Changing an antibody Fv against a bacterial DUF3630 family protein

The surface this antibody covers on its target, a bacterial DUF3630 family protein, is a stretch of beta strands and the loops between them. It mixes aromatic side chains with acidic groups and arginines. The structures here are predictions, and every effect on binding is judged from those computed complexes rather than measured.

Target sequence: MNIYQVRLDKEAVSLAIRGDIDVDRFDDFAEPLAVALDCRVLERQWGADRHQWLLDFEGCRLWLNFEFYGDVAWLASDREEDLEVLEFLASLLKPLIREEQP

Starting Fv: VH: EVQLLESGGGLVQPGGSLRLSCAASGFSFDYQRDSWVRQAPGKGLEWVSSIKVRSSKTYYADSVKGRFTISRDNSKNTLYLQMNSLRAEDTAVYYCARLEGIITAGYDIKIVWGQGTTVTVSS VL: QAVLTQPASLSASPGASASLTCTLRSGIDVGDFDIYWYQQKPGSPPQYLLRYYSDSDKQQGSGVPSRFSGSKDASANAGILLISGLQSEDEADYYCMIPHNNKNVFGGGTKLTVL

Computed backbone of the complex, before any changes:
Amino acid sequence: MNIYQVRLDKEAVSLAIRGDIDVDRFDDFAEPLAVALDCRVLERQWGADRHQWLLDFEGCRLWLNFEFYGDVAWLASDREEDLEVLEFLASLLKPLIREEQP
Amino acid sequence: EVQLLESGGGLVQPGGSLRLSCAASGFSFDYQRDSWVRQAPGKGLEWVSSIKVRSSKTYYADSVKGRFTISRDNSKNTLYLQMNSLRAEDTAVYYCARLEGIITAGYDIKIVWGQGTTVTVSS
Amino acid sequence: QAVLTQPASLSASPGASASLTCTLRSGIDVGDFDIYWYQQKPGSPPQYLLRYYSDSDKQQGSGVPSRFSGSKDASANAGILLISGLQSEDEADYYCMIPHNNKNVFGGGTKLTVL
Repeated sequence: MNIYQVRLDKEAVSLAIRGDIDVDRFDDFAEPLAVALDCRVLERQWGADRHQWLLDFEGCRLWLNFEFYGDVAWLASDREEDLEVLEFLASLLKPLIREEQP
Repeated sequence: EVQLLESGGGLVQPGGSLRLSCAASGFSFDYQRDSWVRQAPGKGLEWVSSIKVRSSKTYYADSVKGRFTISRDNSKNTLYLQMNSLRAEDTAVYYCARLEGIITAGYDIKIVWGQGTTVTVSS
Repeated sequence: QAVLTQPASLSASPGASASLTCTLRSGIDVGDFDIYWYQQKPGSPPQYLLRYYSDSDKQQGSGVPSRFSGSKDASANAGILLISGLQSEDEADYYCMIPHNNKNVFGGGTKLTVL
């Protein structure tokens, strides 16, 4: 699991994650990510070139999304109160970031 | 702001080869992939190939797989398309396009296009 | 069978609305796809307009007027580009695109005429 950038959008209640993600082997990225975030995976949905996984962090439900064309994963919540959870999860990911610039 | 400029197009006989270049200049902040998209005269858009910048993973349309090779030279900030075994149906304007990610709700993208270079495959 | 089908042409009056369809073939469901839309004027490269997946998961391209919007018609298995308040500069070719099997698949395009 290679992560290059993590960015929190407070207005959208969304945590964007840029990494080396293969849409056809999304579990190679998403399963270790869920472990690193101490999340349980409740659902795994695979559309065309898009993944949507439902994660649970201590009762907080978050959607992990990935879309092939944009090549970005993101954790999203419909609830503004979950922003503090996303801030915490971002802090867990930042030590894992590998700074490789084009 | 990044600017893209294609070169290397021209007239070539069937079975011949050409190498297209796409030189990038200016600043590109969030940058995931480069692509080639072509348009035959009077026809629609057809995606040809893409390369992820960080992993260098490549993708090809079925119509060009095995004949075309996409690559990058990061030291020159230049994208290439090596085209071999050219056919009449490869005649098109070839555009390069760069996908830049701007991360917000669900994610945002910005796509920068070059002006195109013309390839004509004719006896 | 083509993956995406668009009508070849569409005409509408200035100030009216145009609804451009992008129909997916049988066997795939529009609900599963991000639908990307591009505009191309004669002699110019294409320009990205917008992406639509759902009302809560969509993105307007930078500088694209709010009169352009995306939606889906599930009963028709189609992505929709709606252009309201048509202006003469909206006369262009419009392409839909879906990411599918690690490829970018374009529709055949619709020529929109504003008269």

Binder residues carry H: for the heavy chain or L: for the light chain, and target residues have no prefix. Numbering runs sequentially along each chain. Each mutant is built on and compared with the reference, the best design so far, which is initially the starting Fv.

Introducing L:N102I into CDR-L3 loosens the predicted grip on the target. The asparagine hydrogen-bonds to D24 and, through its backbone, to D49. Isoleucine rests against V23 but makes neither bond, which suggests that nonpolar contact alone is a poor trade beside these acidic loops.

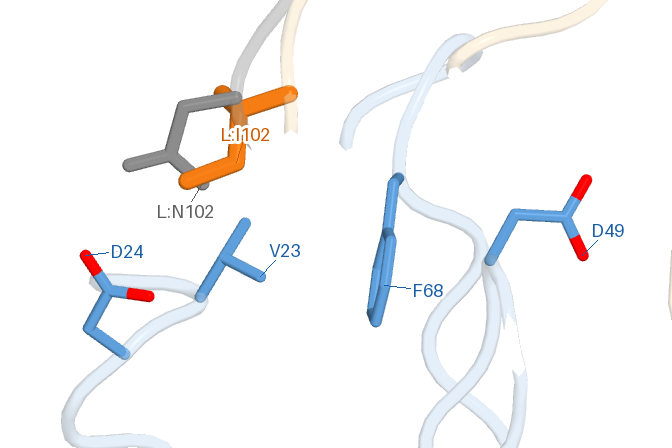
L:N102I near V23, D24, D49 and F68, with the old side chain in gray, the new one in orange and target residues in blue. These views use one predicted model apiece and draw its polar contacts as dashes; the text goes by what most predictions agree on, which may be fewer bonds.

What L:N102K produces is much tighter predicted binding. Lysine keeps the backbone bond to D49, replaces the hydrogen bond to D24 with a salt bridge, and lies against V23 and F68. It probably suits this site because its long hydrocarbon stem can meet the nonpolar residues while its charged tip reaches the acid. This mutant becomes the reference.

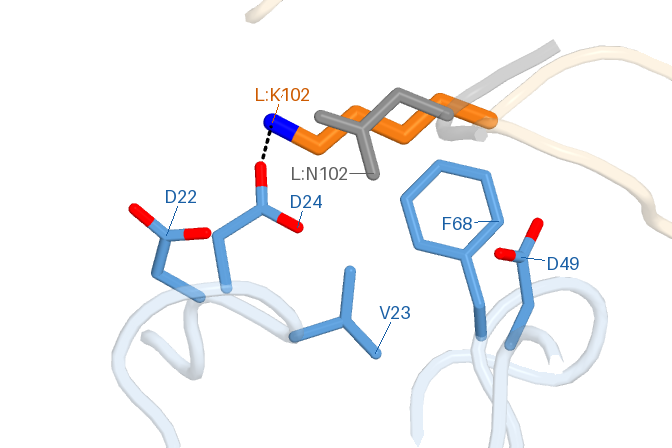
L:N102K with D22, V23, D24, D49 and F68.

For H:Q32Y with L:N101D, the computed result is about level with the reference. In CDR-H1, tyrosine keeps the glutamine's contact with R18 and adds a hydrogen bond to Q5, but H:D30 loses its salt bridge to R18, so gains and losses may cancel. L:101 bonds to D49 through its backbone with either side chain. Neither change is kept.

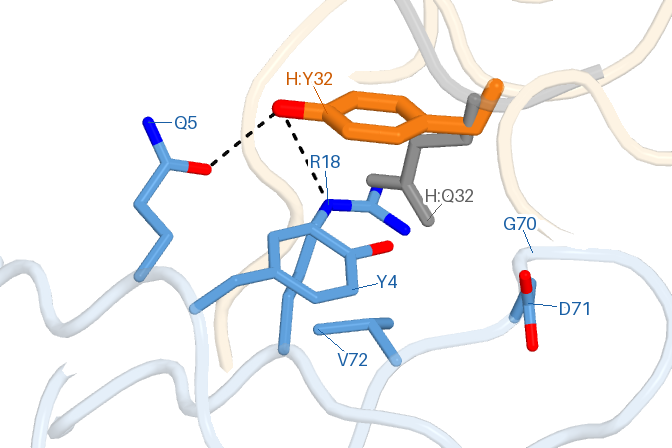
H:Q32Y among Y4, Q5, R18 and D71.

Adding L:D29N leaves the modelled grip essentially unchanged. Neither the aspartate nor the asparagine at this CDR-L1 position makes a lasting contact with the target, so the charge appears to matter little. The reference stays.

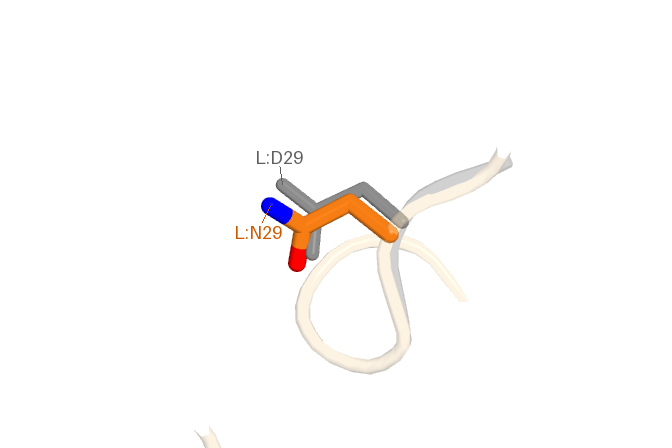
L:D29N, with no target residue near enough to draw.

Together, H:I103P and L:N104D produce tighter predicted binding. In CDR-H3, the isoleucine touches G70, whereas the proline's backbone hydrogen-bonds to R7. The backbone of H:G106 also gains a bond to D9, although H:D30 loses a salt bridge to R7. L:104 lies against Y69 both before and after. Proline may hold the loop in a shape that suits the target's strand, but the effects of the two changes cannot be separated. Both join L:N102K in the new reference.

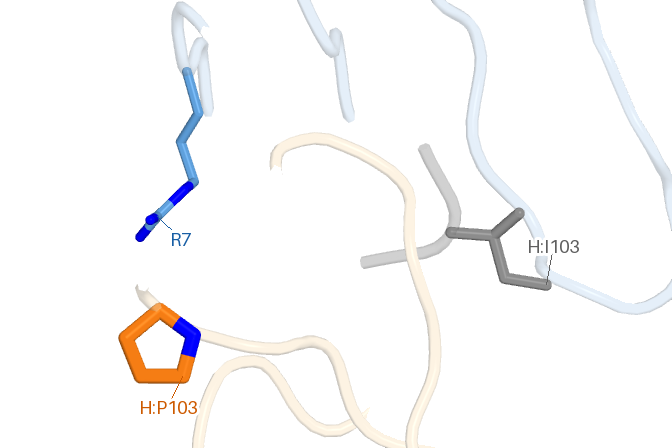
H:I103P beside R7, with the old binder laid onto the new pose.

For H:D30I, the result is a large loss in predicted binding. This CDR-H1 aspartate sits against R18 and forms a salt bridge with it. Isoleucine only grazes Q5, R18 and V72, and nearby H:Q32 loses its contacts with Y4 and R18. The charge pair seems to help seat the whole loop, and the aspartate stays.

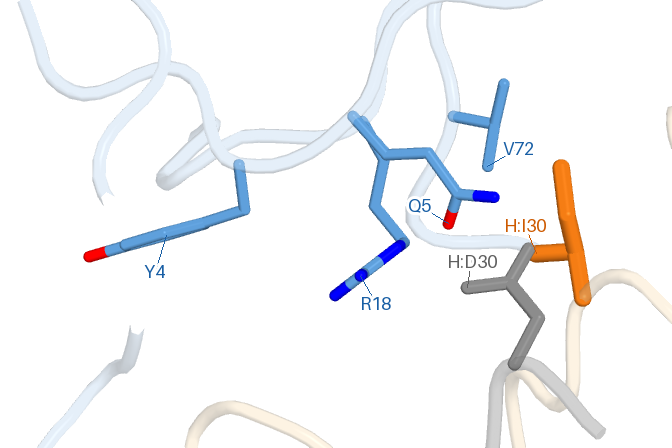
H:D30I with Y4, Q5, R18 and V72.

Putting L:P99L into the reference loosens its computed grip. The CDR-L3 proline touches Y69, and leucine extends that contact to D49 and F68. However, the backbone of L:H100 loses its bond to D49, and H:R33 loses its bond to the backbone of Y69. Proline's compact, rigid ring may matter more than the extra reach, and it is retained.

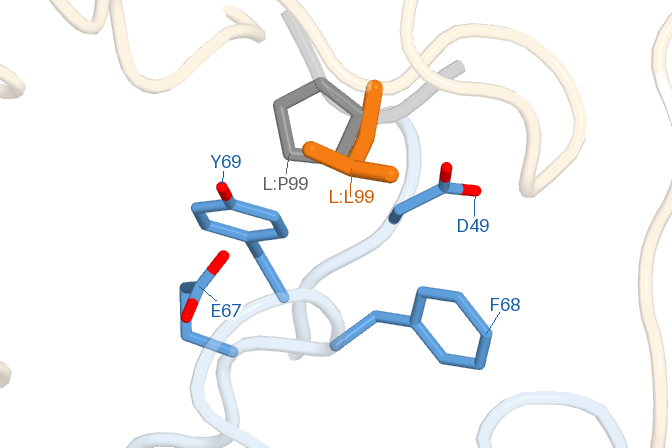
L:P99L with D49, E67, F68 and Y69.

What H:G101Y and H:A105N produce together is weaker predicted binding. Both original CDR-H3 residues only skim the target. The tyrosine now lies against R7 and R18, while the asparagine hardly reaches D9. Meanwhile H:F29 loses its contact with R7 and H:D30 sits less closely against R18. The new ring may compete with CDR-H1 for these arginines, though either change could be responsible. Both are dropped.

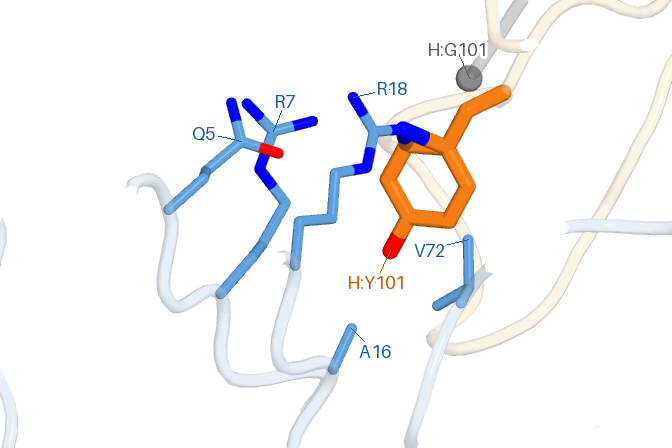
H:G101Y near Q5, R7, A16 and R18.

With H:Y107E, computed binding falls below that of the reference. This CDR-H3 tyrosine covers S14, V72 and W74 on the target's strands. Glutamate gives up that patch and brings a negative charge close to D9. Lost packing and repulsion probably both contribute, and the tyrosine is kept.

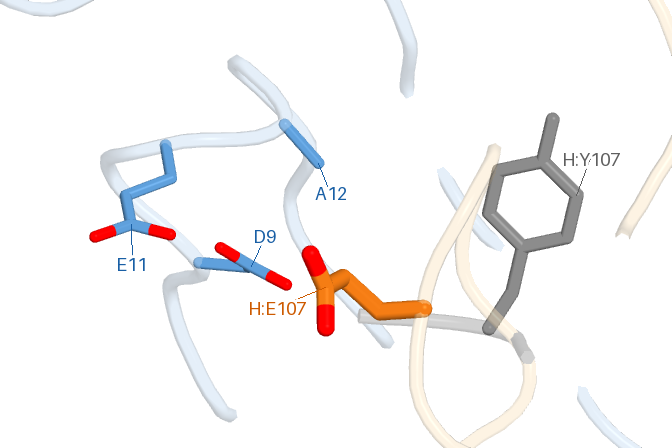
H:Y107E near D9, E11 and A12, with the old binder laid onto the new pose.

Introducing H:I111F greatly loosens the predicted grip. Both side chains touch Y69 from CDR-H3, so the local contacts do not explain the loss. Farther away, H:D30 lets go of R18 and H:Q32 of Y4, which could mean that the bulkier ring shifts how the heavy chain sits. The change is discarded.

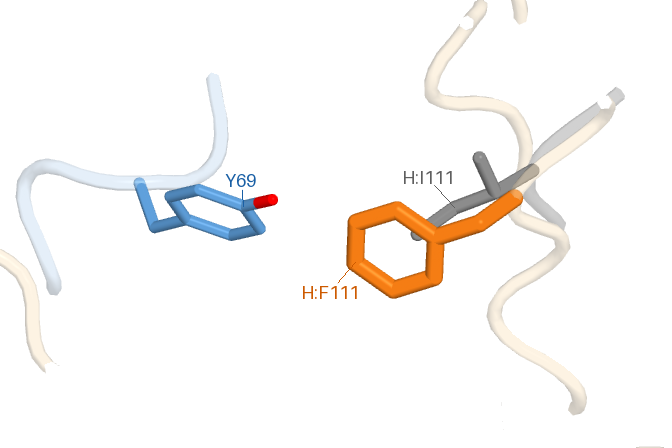
H:I111F beside Y69.

L:S56N produces virtually unaltered binding in the model. Serine and asparagine alike only brush D78 from CDR-L2, as one might expect of a tolerant position at the rim. L:K102 loses its contact with V23 at no evident cost. The reference is unchanged.

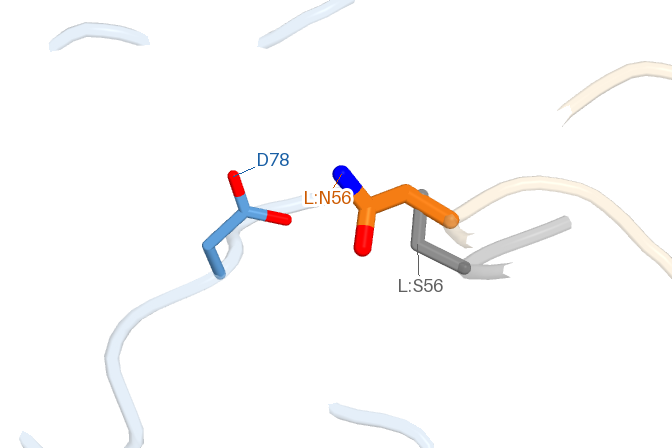
L:S56N beside D78.

For L:M97V, the prediction is a large loss relative to the reference. Methionine reaches from CDR-L3 to Y69, whereas the shorter, branched valine has no consistent contact with the target. The change probably leaves a gap in the pocket around that ring, and new hydrogen bonds from H:D30 to Q5 and H:Y107 to E67 do not compensate. Methionine stays.

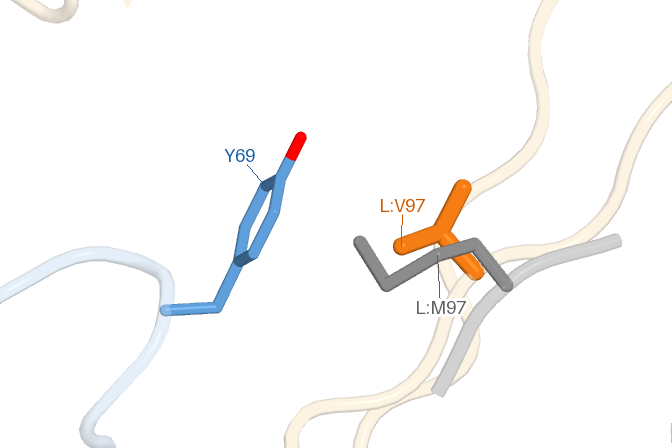
L:M97V beside Y69.

Adding L:D34H sharply weakens the modelled grip. The CDR-L1 aspartate forms a salt bridge with R50 but also sits close to the like-charged E67. Histidine hydrogen-bonds to both, removing the apparent repulsion at the price of the salt bridge, and elsewhere H:I109 loses contact with Y69. The charge pair with R50 seems to be worth more than the relief, and the aspartate remains.

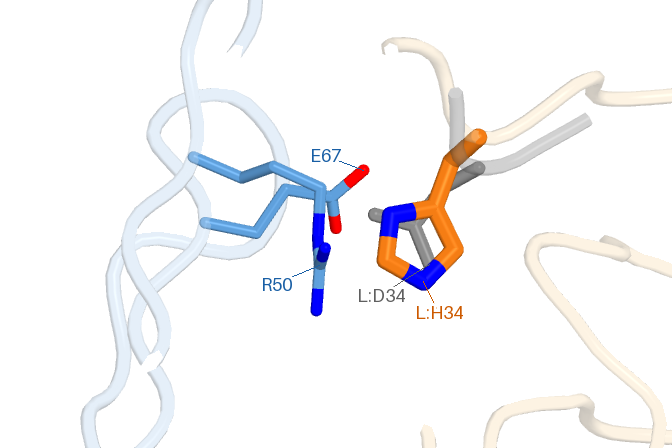
L:D34H with R50 and E67.

What H:R54F produces is much weaker predicted binding. Arginine and phenylalanine both lie against Y4 from CDR-H2, so that contact does not account for the difference. The losses appear in CDR-H1, where H:F29 leaves R7, H:Q32 leaves Y4 and H:R33 loses its bond to the Y69 backbone. A rigid nonpolar ring may fit this largely polar edge less well than a flexible, charged chain. Arginine is retained.

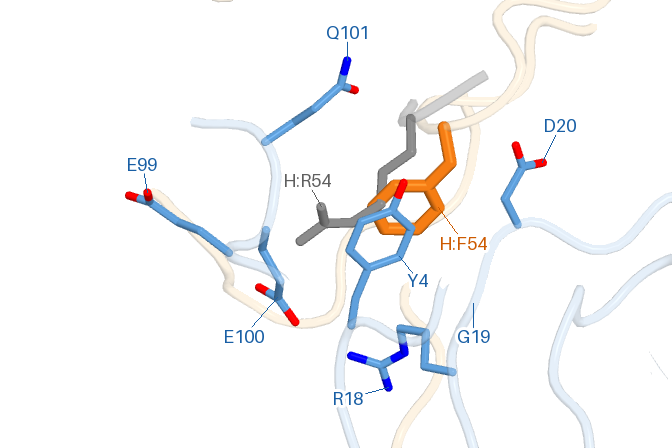
H:R54F near Y4, R18, D20, E99 and E100.

For L:Y53T, computed binding ends far below the reference. The CDR-L2 tyrosine lies against R50 and Q52 and hydrogen-bonds to Q52, while threonine scarcely reaches R50. Both carry a hydroxyl, so the ring's length and flat surface are probably what count. The change is not kept.

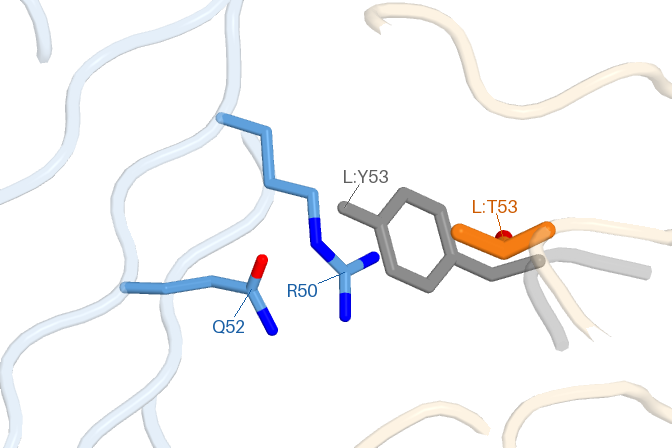
L:Y53T with R50 and Q52.

Putting H:K57R and L:D104F into the reference greatly loosens its predicted grip. In CDR-H2, arginine keeps the lysine's salt bridge to D22 and adds another to D20. In CDR-L3, phenylalanine keeps the contact with Y69 and also meets F68. These local gains do not explain the outcome, but H:K52 loses F68 and H:G106 loses its backbone bond to D9, hinting that the larger side chains displace other residues. Neither change can be blamed alone, and both are dropped.

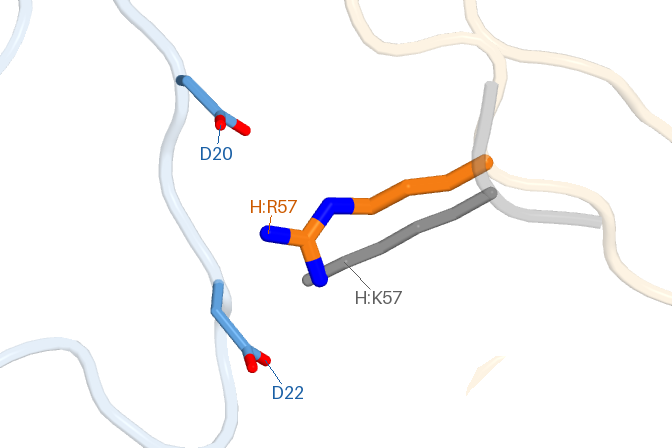
H:K57R with D20 and D22.

Combining L:F33W and L:D34P produces much weaker modelled binding. Tryptophan keeps the phenylalanine's contact with A48 and adds D49. Proline still touches E67 but loses R50 altogether. As with histidine at L:34, the missing salt bridge is a plausible cause, although the larger ring or a constrained CDR-L1 backbone could also contribute. The reference stands.

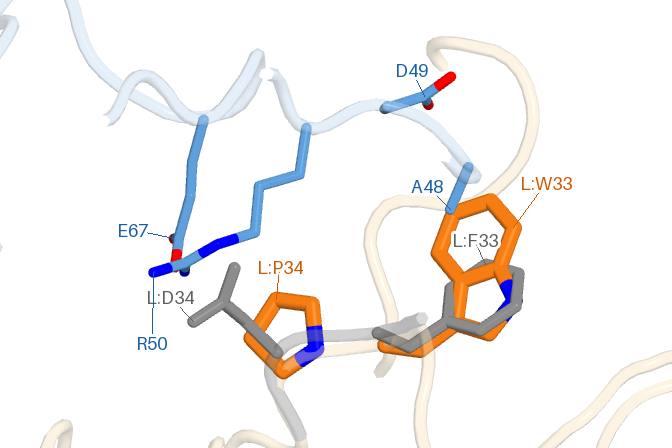
L:F33W and L:D34P with A48, D49, R50 and E67.

The best design overall carries L:N102K, H:I103P and L:N104D. It is predicted to bind far better than the starting Fv, and its interface is modelled with confidence.

Final Fv: VH: EVQLLESGGGLVQPGGSLRLSCAASGFSFDYQRDSWVRQAPGKGLEWVSSIKVRSSKTYYADSVKGRFTISRDNSKNTLYLQMNSLRAEDTAVYYCARLEGIPTAGYDIKIVWGQGTTVTVSS VL: QAVLTQPASLSASPGASASLTCTLRSGIDVGDFDIYWYQQKPGSPPQYLLRYYSDSDKQQGSGVPSRFSGSKDASANAGILLISGLQSEDEADYYCMIPHNKKDVFGGGTKLTVL

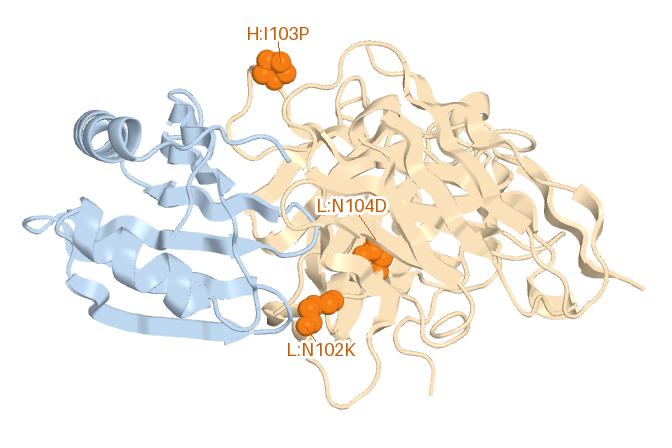
The whole final complex, with the target in pale blue, the binder in pale orange and the side chains that differ from the start as orange spheres.

Against this target, the predictions favor a closely fitted pocket around Y69. Its lining includes H:L99, H:I109, H:I111, L:Y36, L:M97 and L:P99, with a hydrogen bond from L:Y38. Shape appears to matter as much as hydrophobicity here: L:97 does better with the reach of methionine, while H:111 and L:99 do better without added bulk. Outside the pocket, tyrosine rings are favored at H:107, over V72 and W74, and at L:53, against R50 and Q52.

The predictions also favor matched charges: acids at H:30 for R18 and at L:34 for R50, and lysine at L:102, where one side chain serves both D24 and the nonpolar V23 and F68. H:K52 and H:K57 likewise pair with D71 and D22. Arginine is preferred to phenylalanine at H:54, and proline at H:103 with aspartate at L:104 is favored as a pair. The changes at the peripheral L:29 and L:56 make little computed difference. The moves to avoid are trading a salt bridge for neutral contacts, placing an acid beside D9 at H:107, shortening side chains that already reach the target, and adding bulk that wins local contacts at the expense of the neighbours' own.